A phenylalanine on a β-strand, flanked in sequence by two more aromatic residues, is the landmark of this site on the autoproteolytic subunit of translesion DNA polymerase V from Pseudomonadota. Our 72-residue minibinder pairs with that strand and with another near the target's C-terminus.

Target sequence: MVQGTVRAGFPSPADDFSVKRHDLNELLITHPSATFFWRVRGTSMLAAGIADGDILVVNRALVPHHGDIVVAEVDNDFTVKYLHKRAGRVKLRAADPTFPDIVFEDAEAQRLVVVGVVTSTIKRFR

Starting binder: MEEFPEYDGFLIKFRNGDYVFIYLKDGEWYAYYGDEEFKALPSSVRFLEIAVRIDYSPSFDLLEEILEEEEQ

The predicted pose of the binder on its target:
Amino acid sequence: MVQGTVRAGFPSPADDFSVKRHDLNELLITHPSATFFWRVRGTSMLAAGIADGDILVVNRALVPHHGDIVVAEVDNDFTVKYLHKRAGRVKLRAADPTFPDIVFEDAEAQRLVVVGVVTSTIKRFR
Amino acid sequence: MEEFPEYDGFLIKFRNGDYVFIYLKDGEWYAYYGDEEFKALPSSVRFLEIAVRIDYSPSFDLLEEILEEEEQ
Repeated sequence: MVQGTVRAGFPSPADDFSVKRHDLNELLITHPSATFFWRVRGTSMLAAGIADGDILVVNRALVPHHGDIVVAEVDNDFTVKYLHKRAGRVKLRAADPTFPDIVFEDAEAQRLVVVGVVTSTIKRFR
Repeated sequence: MEEFPEYDGFLIKFRNGDYVFIYLKDGEWYAYYGDEEFKALPSSVRFLEIAVRIDYSPSFDLLEEILEEEEQ
């Protein structure tokens, strides 16, 4: 919900905002039973702003589309990548072009399982 | 000089390009969203502090159980 805002001229807390839904749970979680958290390991998605140690918010109730960032299982390993899904071809693509695409041919028994769609990331800094 | 290196906090980025900064300034937690600054809810900060400590949570309900245990 997007509102036209009346800006307070001061950075002081506004009690109305503490009563209004500024709870991050409501922003992050649209499907509680289908939403889970996953720590990133590796750097293949750094150019997409996803660094080692970041937390992915993953929603498995969403249908994955071309261009989504997904958590996927490939050969018993989990990875976070762009999903490339066009013209009957499926690939997982890193944000860093030095990483090779993972290509899945046709209806071959390749073991791609899309676990869920990444809807947001949480980075801790300091 | 840069102000950001002295902040303790969280960056939450959404897939639509929106983001929320949660940060500690002068002993108080704030949230920056939509070009505005708000006082952050203590419960939201605590939620984020727990969320970043786990490797995997299969559901939001499990994360809430971890938060309850941390209160004891």

The landmark is target Phe37, which meets binder Phe47, Ser57 and Leu63. The binder's first strand runs along target Thr119 to Phe125, and its first helix lies against target Leu24 and Asn25. Every structure and outcome here is a computed prediction, plausible but untested by experiment. Each design mutates the parent sequence, meaning the best binder so far.

## Design 1: positions 10, 11 and 56

Versus the parent sequence, Phe10Trp with Leu11Gly and Tyr56Phe is predicted to bind worse. Trp10 adds target Ile122 to its contact with Arg124, Gly11 still pairs with target Lys123, and Phe56 stays against target Phe36 and Trp38. Elsewhere, binder Val52 loses target Ile55 and Arg124. The larger ring may crowd that corner, or glycine may loosen the strand.

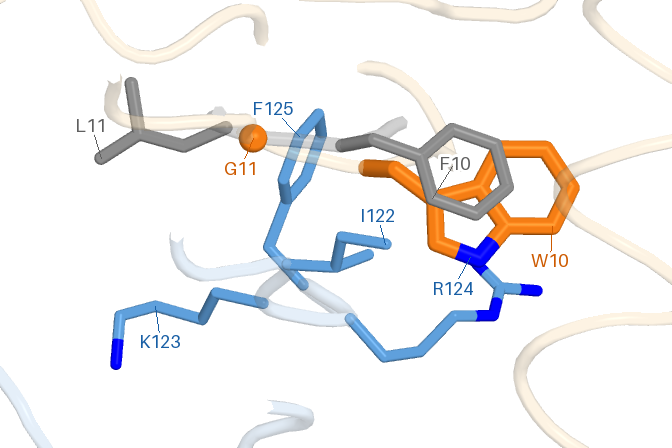
Phe10Trp and Leu11Gly beside target Ile122 to Phe125, with old side chains gray, new ones orange and target residues blue. Here and below, any dashes link polar atoms that lie close in one sampled model; a bond that most other predictions lack is treated as absent in the text.

## Design 2: positions 8, 55 and 57

What Asp8Pro, Asp55Lys and Ser57Pro do to predicted binding is essentially nothing, so the parent stays. The aspartates' salt bridges to target Arg124, Arg39 and Arg41 disappear, as does the pairing of residue 57 with target Phe37. New contacts may compensate: Pro8 rests on target Arg126, and binder Phe4 reaches target Lys123 and Phe125.

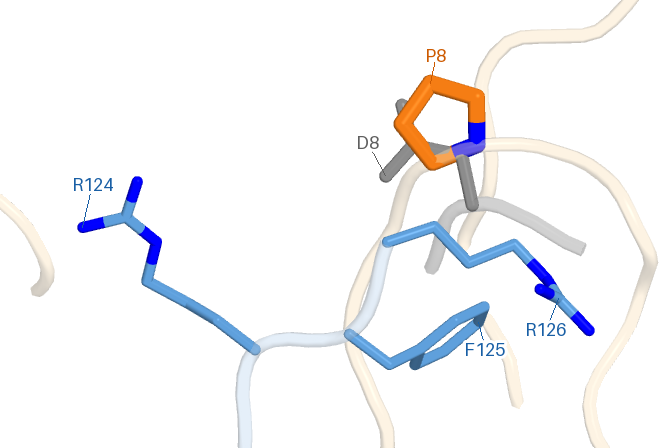
Asp8Pro beside target Arg124, Phe125 and Arg126.

## Design 3: positions 8 and 12

The predicted verdict on Asp8Asn with Ile12His is much worse binding. Asp8 forms a salt bridge with target Arg124 in the parent, and Ile12 touches target Ile122, but the variant cannot be placed reliably. Since the previous design tolerates losing Asp8, I suspect the polar histidine in a hydrophobic spot.

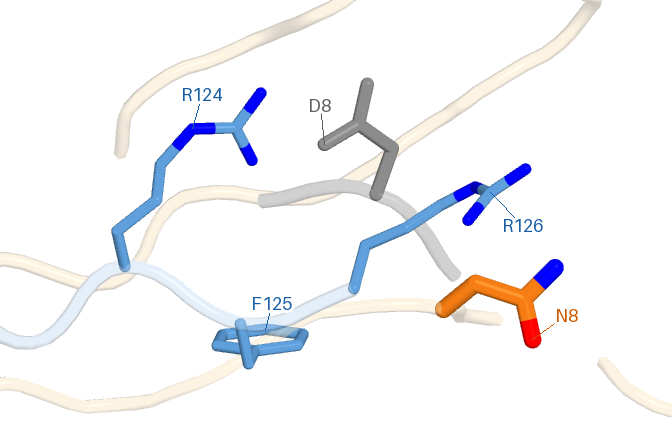
Asp8Asn, laid onto the parent's pose, near target Arg124, Phe125 and Arg126.

## Design 4: positions 10, 47 and 54

Basically, Phe10Pro, Phe47Leu and Ile54Thr push predicted binding sharply downward. The original residues contact target Arg124, Asn25 and Phe37, and Arg39, respectively, and there is no trustworthy new complex to compare. Proline is a plausible culprit, as its ring restricts the backbone and could distort the strand that pairs with the target.

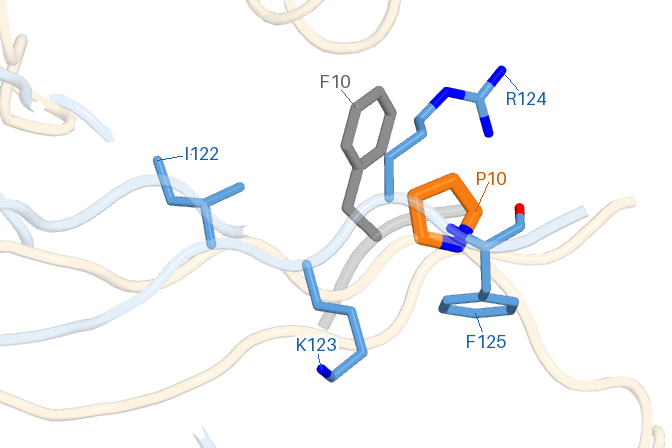
Phe10Pro, superimposed on the parent's pose, beside target Ile122 to Phe125.

## Design 5: positions 8 and 41

Once Asp8Tyr and Leu41Tyr are in the sequence, affinity is expected to be lower. Tyr8 trades the salt bridge with target Arg124 for packing against Arg126, while Tyr41 keeps leucine's contact with target Asp23. Binder Gly9 and Arg53 lose backbone hydrogen bonds to target Arg124 and Arg39. The salt bridge alone is a poor explanation, because design 2 loses it too.

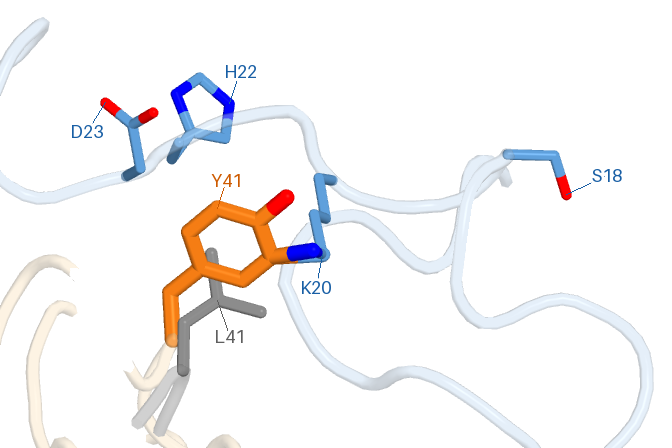
Leu41Tyr near target Ser18, Lys20, His22 and Asp23.

## Design 6: positions 19 and 60

Against the parent sequence, Tyr19Lys with Phe60Tyr is predicted to bind better, and both are carried forward. Tyr60 keeps the backbone pairing with target Thr35 and the packing against Asn25, Ile29 and Pro32, and now reaches Phe37. A ring with a polar tip seems suited to this mixed surface. Residue 19 makes no lasting target contact in either form, but binder Glu28 gains a salt bridge to target Arg21, so an indirect contribution is possible.

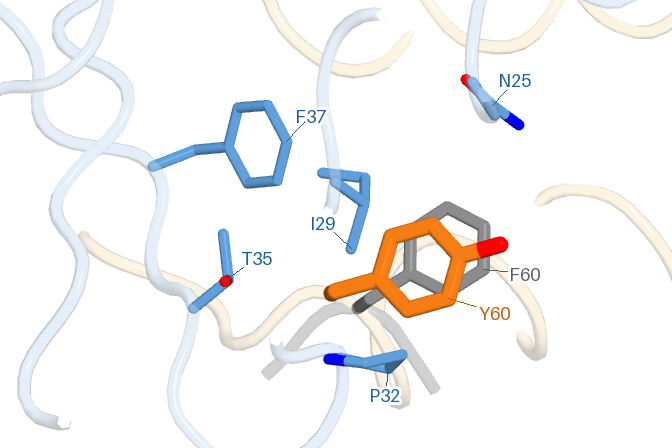
Phe60Tyr among target Asn25, Ile29, Pro32, Thr35 and Phe37.

## Design 7: positions 12 and 38

What Ile12Val and Phe38Tyr do to modelled binding is reduce it greatly. The binder shifts on the target: residue 12 moves from target Leu28 to Ile122, residue 38 leaves target His22, and the recent salt bridge to target Arg21 breaks. The added hydroxyl may be hard to accommodate, though this pair cannot separate its effect from valine's.

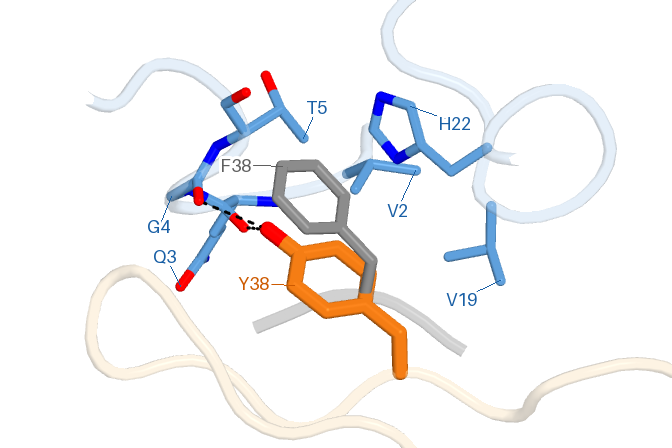
Phe38Tyr with target Val2 to Thr5, Val19 and His22.

## Design 8: position 49

For Glu49Ile alone, the computed verdict is much weaker binding. Glu49 only grazes target Arg124, and isoleucine makes no stable contact, so the direct contacts do not explain so large a loss. Glutamate may offer longer-range attraction to the arginine, or β-branched isoleucine may sit poorly in the binder's first helix.

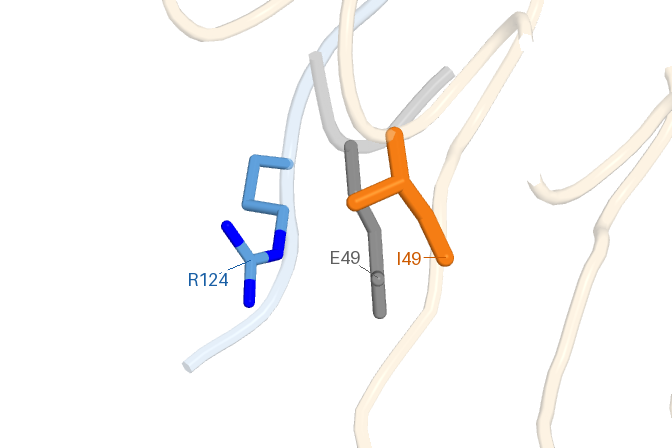
Glu49Ile near target Arg124.

## Design 9: positions 11, 52 and 58

Together, Leu11Ala, Val52Thr and Pro58Met push predicted binding upward, and all three join the parent sequence. Ala11 keeps target Lys123 and Phe125, and Thr52, similar in shape to valine, keeps target Arg39, Ile55 and Arg124. Met58 still pairs with the backbone of target Phe37 but loses proline's packing there. Elsewhere, binder Ile12 reaches target Leu24, and binder Glu36 forms a salt bridge with target Lys20. Removing proline may relax the fifth strand, but no single mutation can take the credit.

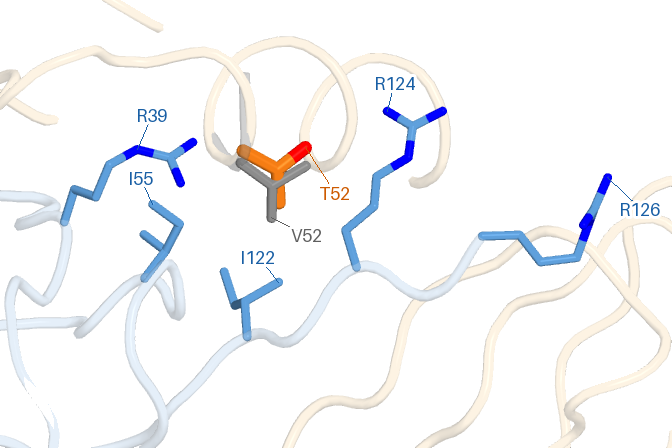
Val52Thr among target Arg39, Ile55, Ile122, Arg124 and Arg126.

## Design 10: positions 10, 49 and 53

With Phe10Leu, Glu49Leu and Arg53Asn in place, expected affinity is about unchanged, and the parent is kept. The binder repositions, with Leu10 touching target Ile122 as well as Arg124, while residues 49 and 53 remain at the fringe. Losing the charge at 49 is tolerated here, which suggests that isoleucine's shape was the earlier problem; leucine is more comfortable in a helix.

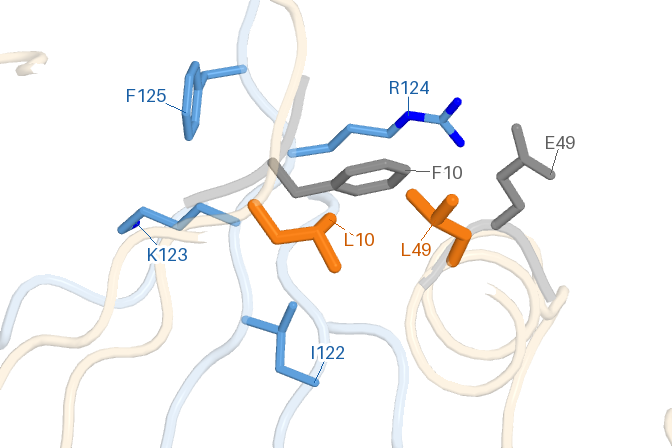
Phe10Leu and Glu49Leu beside target Ile122 to Phe125.

## Design 11: positions 13, 54 and 58

Compared with the parent sequence, Lys13Phe with Ile54Gln and Met58Phe is predicted to bind worse. Both phenylalanines preserve backbone pairing and add packing, on target Lys123 and Phe37 respectively. Gln54 retains the backbone hydrogen bond to target Arg39 but gives up isoleucine's contacts with Phe37, Trp38 and Ile55. Leaving that hydrophobic patch probably costs more than the rings gain.

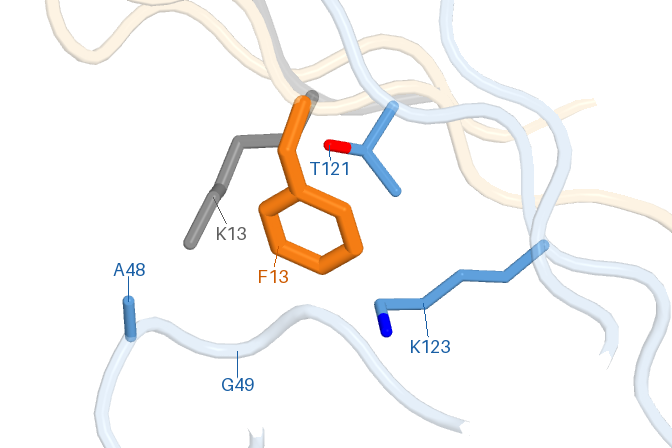
Lys13Phe near target Ala48, Gly49, Thr121 and Lys123.

## Design 12: positions 47, 52 and 60

The effect of Phe47Tyr, Thr52Ser and Tyr60Phe on predicted binding is to reduce it. Tyr47 keeps target Asn25 but loses Leu28 and Phe37. The smaller Ser52 only brushes target Arg39, Ile55 and Arg124. Phe60 lacks the hydroxyl of Tyr60, and the parent's hydrogen bond to target Asn25 goes with it. Any of these could contribute.

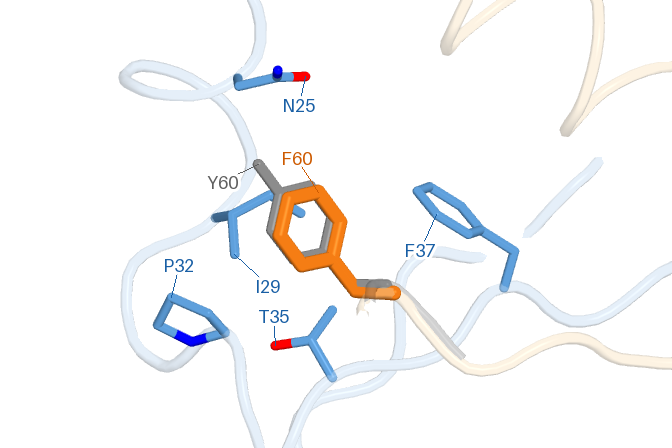
Tyr60Phe among target Asn25, Ile29, Pro32, Thr35 and Phe37.

## Design 13: positions 13, 22 and 53

The verdict on Lys13Arg, Ile22Met and Arg53Leu is steady predicted binding, and none is adopted. Arg13 pairs with target Thr121 through its backbone, just as lysine does. Met22 comes just within reach of target Leu24 and Phe125, and Leu53 drops marginal contacts with target Arg39 and Arg124. These side chains appear peripheral.

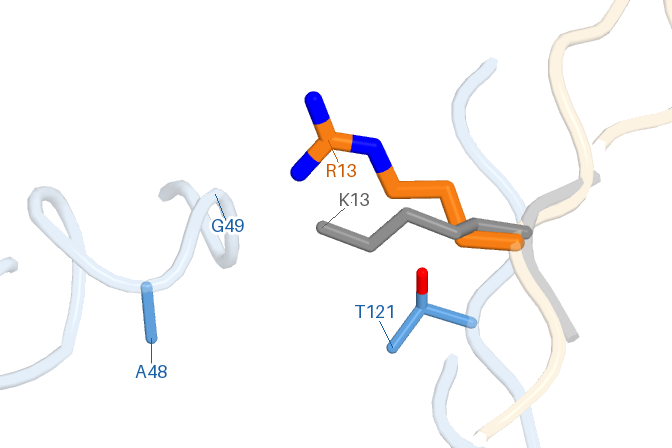
Lys13Arg near target Ala48, Gly49 and Thr121.

## Design 14: position 12

By itself, Ile12Val moves modelled binding essentially nowhere, so isoleucine stays. The shorter side chain loses target Leu24 but holds Leu28 and Ile122, and valine suits a strand well. This points toward Phe38Tyr as the trouble in design 7, although the parent has changed since then.

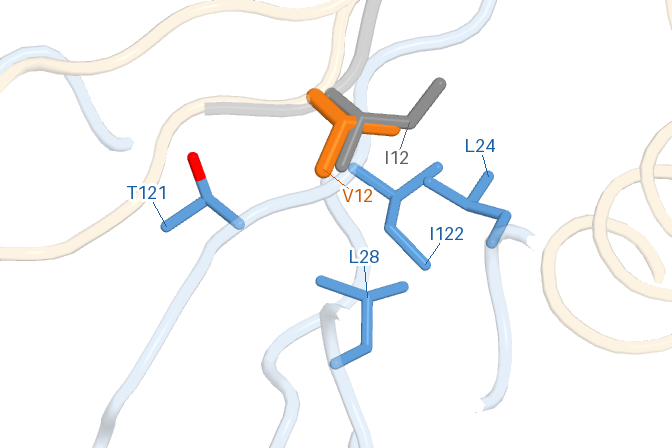
Ile12Val among target Leu24, Leu28, Thr121 and Ile122.

## Design 15: positions 22, 47 and 55

Once Ile22Met, Phe47Leu and Asp55Ser are introduced, predicted affinity is about the same, and the parent stands. Leu47 loses target Leu28 but retains Asn25 and Phe37. Met22 now rests on target Leu24, and residue 55 exchanges a glancing contact with target Arg39 for a backbone hydrogen bond to Arg41. Leucine at 47 therefore seems unlikely to explain design 4 alone.

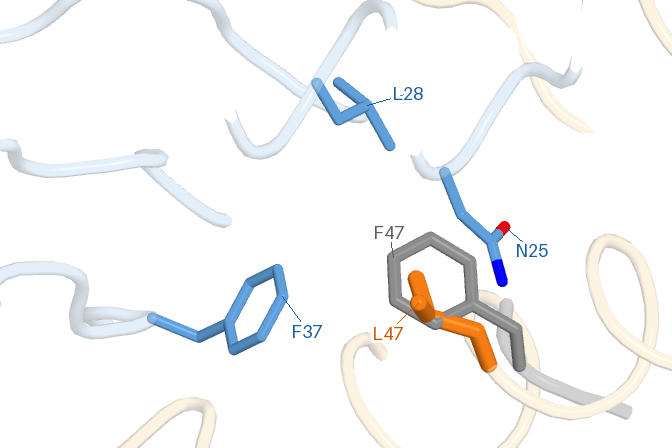
Phe47Leu beside target Asn25, Leu28 and Phe37.

## Design 16: position 44

Versus the parent sequence, Ser44Phe is predicted to bind better, and it is kept. Serine, in the binder's first helix, touches target Leu24 and hydrogen-bonds to its backbone. Phenylalanine gives up that bond and spreads across target Leu24, Asn25 and Leu28. Binder Ile12 loses both leucines, while binder Val20 and Tyr33 gain target Leu24 and His22. The gain belongs to this one mutation, probably because it covers the hydrophobic face of the target helix more fully.

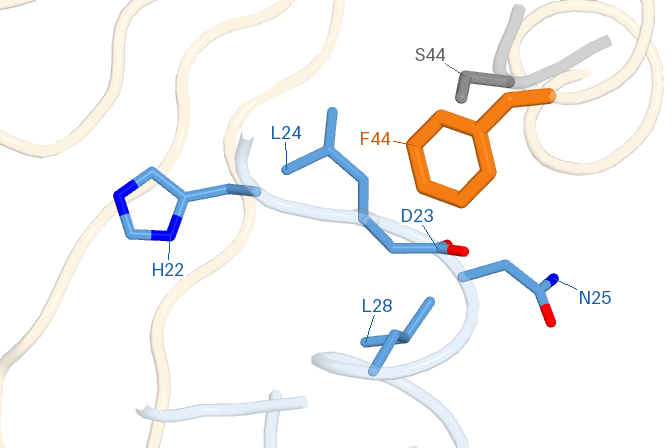
Ser44Phe against target His22, Asp23, Leu24, Asn25 and Leu28.

## What the predictions favor

Design 16 is the best overall and is predicted to bind far better than the start. It carries Leu11Ala, Tyr19Lys, Ser44Phe, Val52Thr, Pro58Met and Phe60Tyr.

Final binder: MEEFPEYDGFAIKFRNGDKVFIYLKDGEWYAYYGDEEFKALPSFVRFLEIATRIDYSMSYDLLEEILEEEEQ

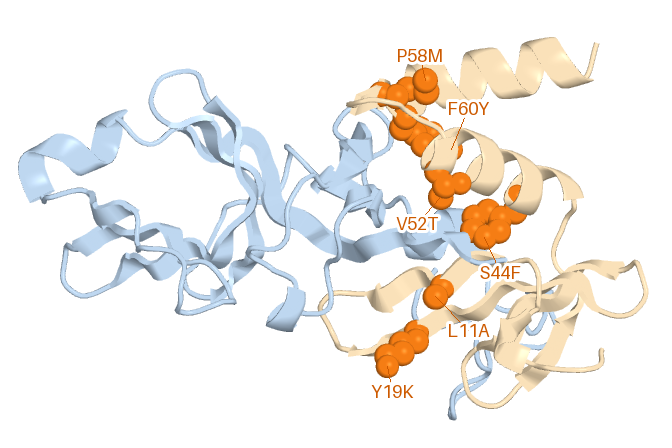
The whole final complex, with the target pale blue, the binder pale orange and side chains that differ from the start as orange spheres.

The predictions favor a binder that pairs its backbone with two target strands. Binder residues 9, 11, 13 and 15 follow target Phe125 back to Thr119, with Arg15 also forming a salt bridge to target Asp68. Binder residues 56, 58 and 60 pair with target Arg39, Phe37 and Thr35. Side chains along the first strand have some latitude: phenylalanine or leucine at 10, isoleucine or valine at 12, and lysine or arginine at 13.

Around this pairing, the predictions favor hydrophobic packing. The clearest case is binder Phe44 over target Leu24 and Leu28. Combined mutations also suggest phenylalanine or leucine at 47 against target Phe37, isoleucine at 54 against target Trp38 and Ile55, threonine or valine at 52, and tyrosine at 60, where it can hydrogen-bond to target Asn25. The starting salt bridges from binder positions 8 and 55 appear replaceable.

The firmest thing to avoid is isoleucine at helical position 49. With less certainty, since each comes with other mutations, the predictions also disfavor proline at 10, glycine at 11, polar residues at 12 or 54, serine at 52, and tyrosine in place of phenylalanine at 38 or 47.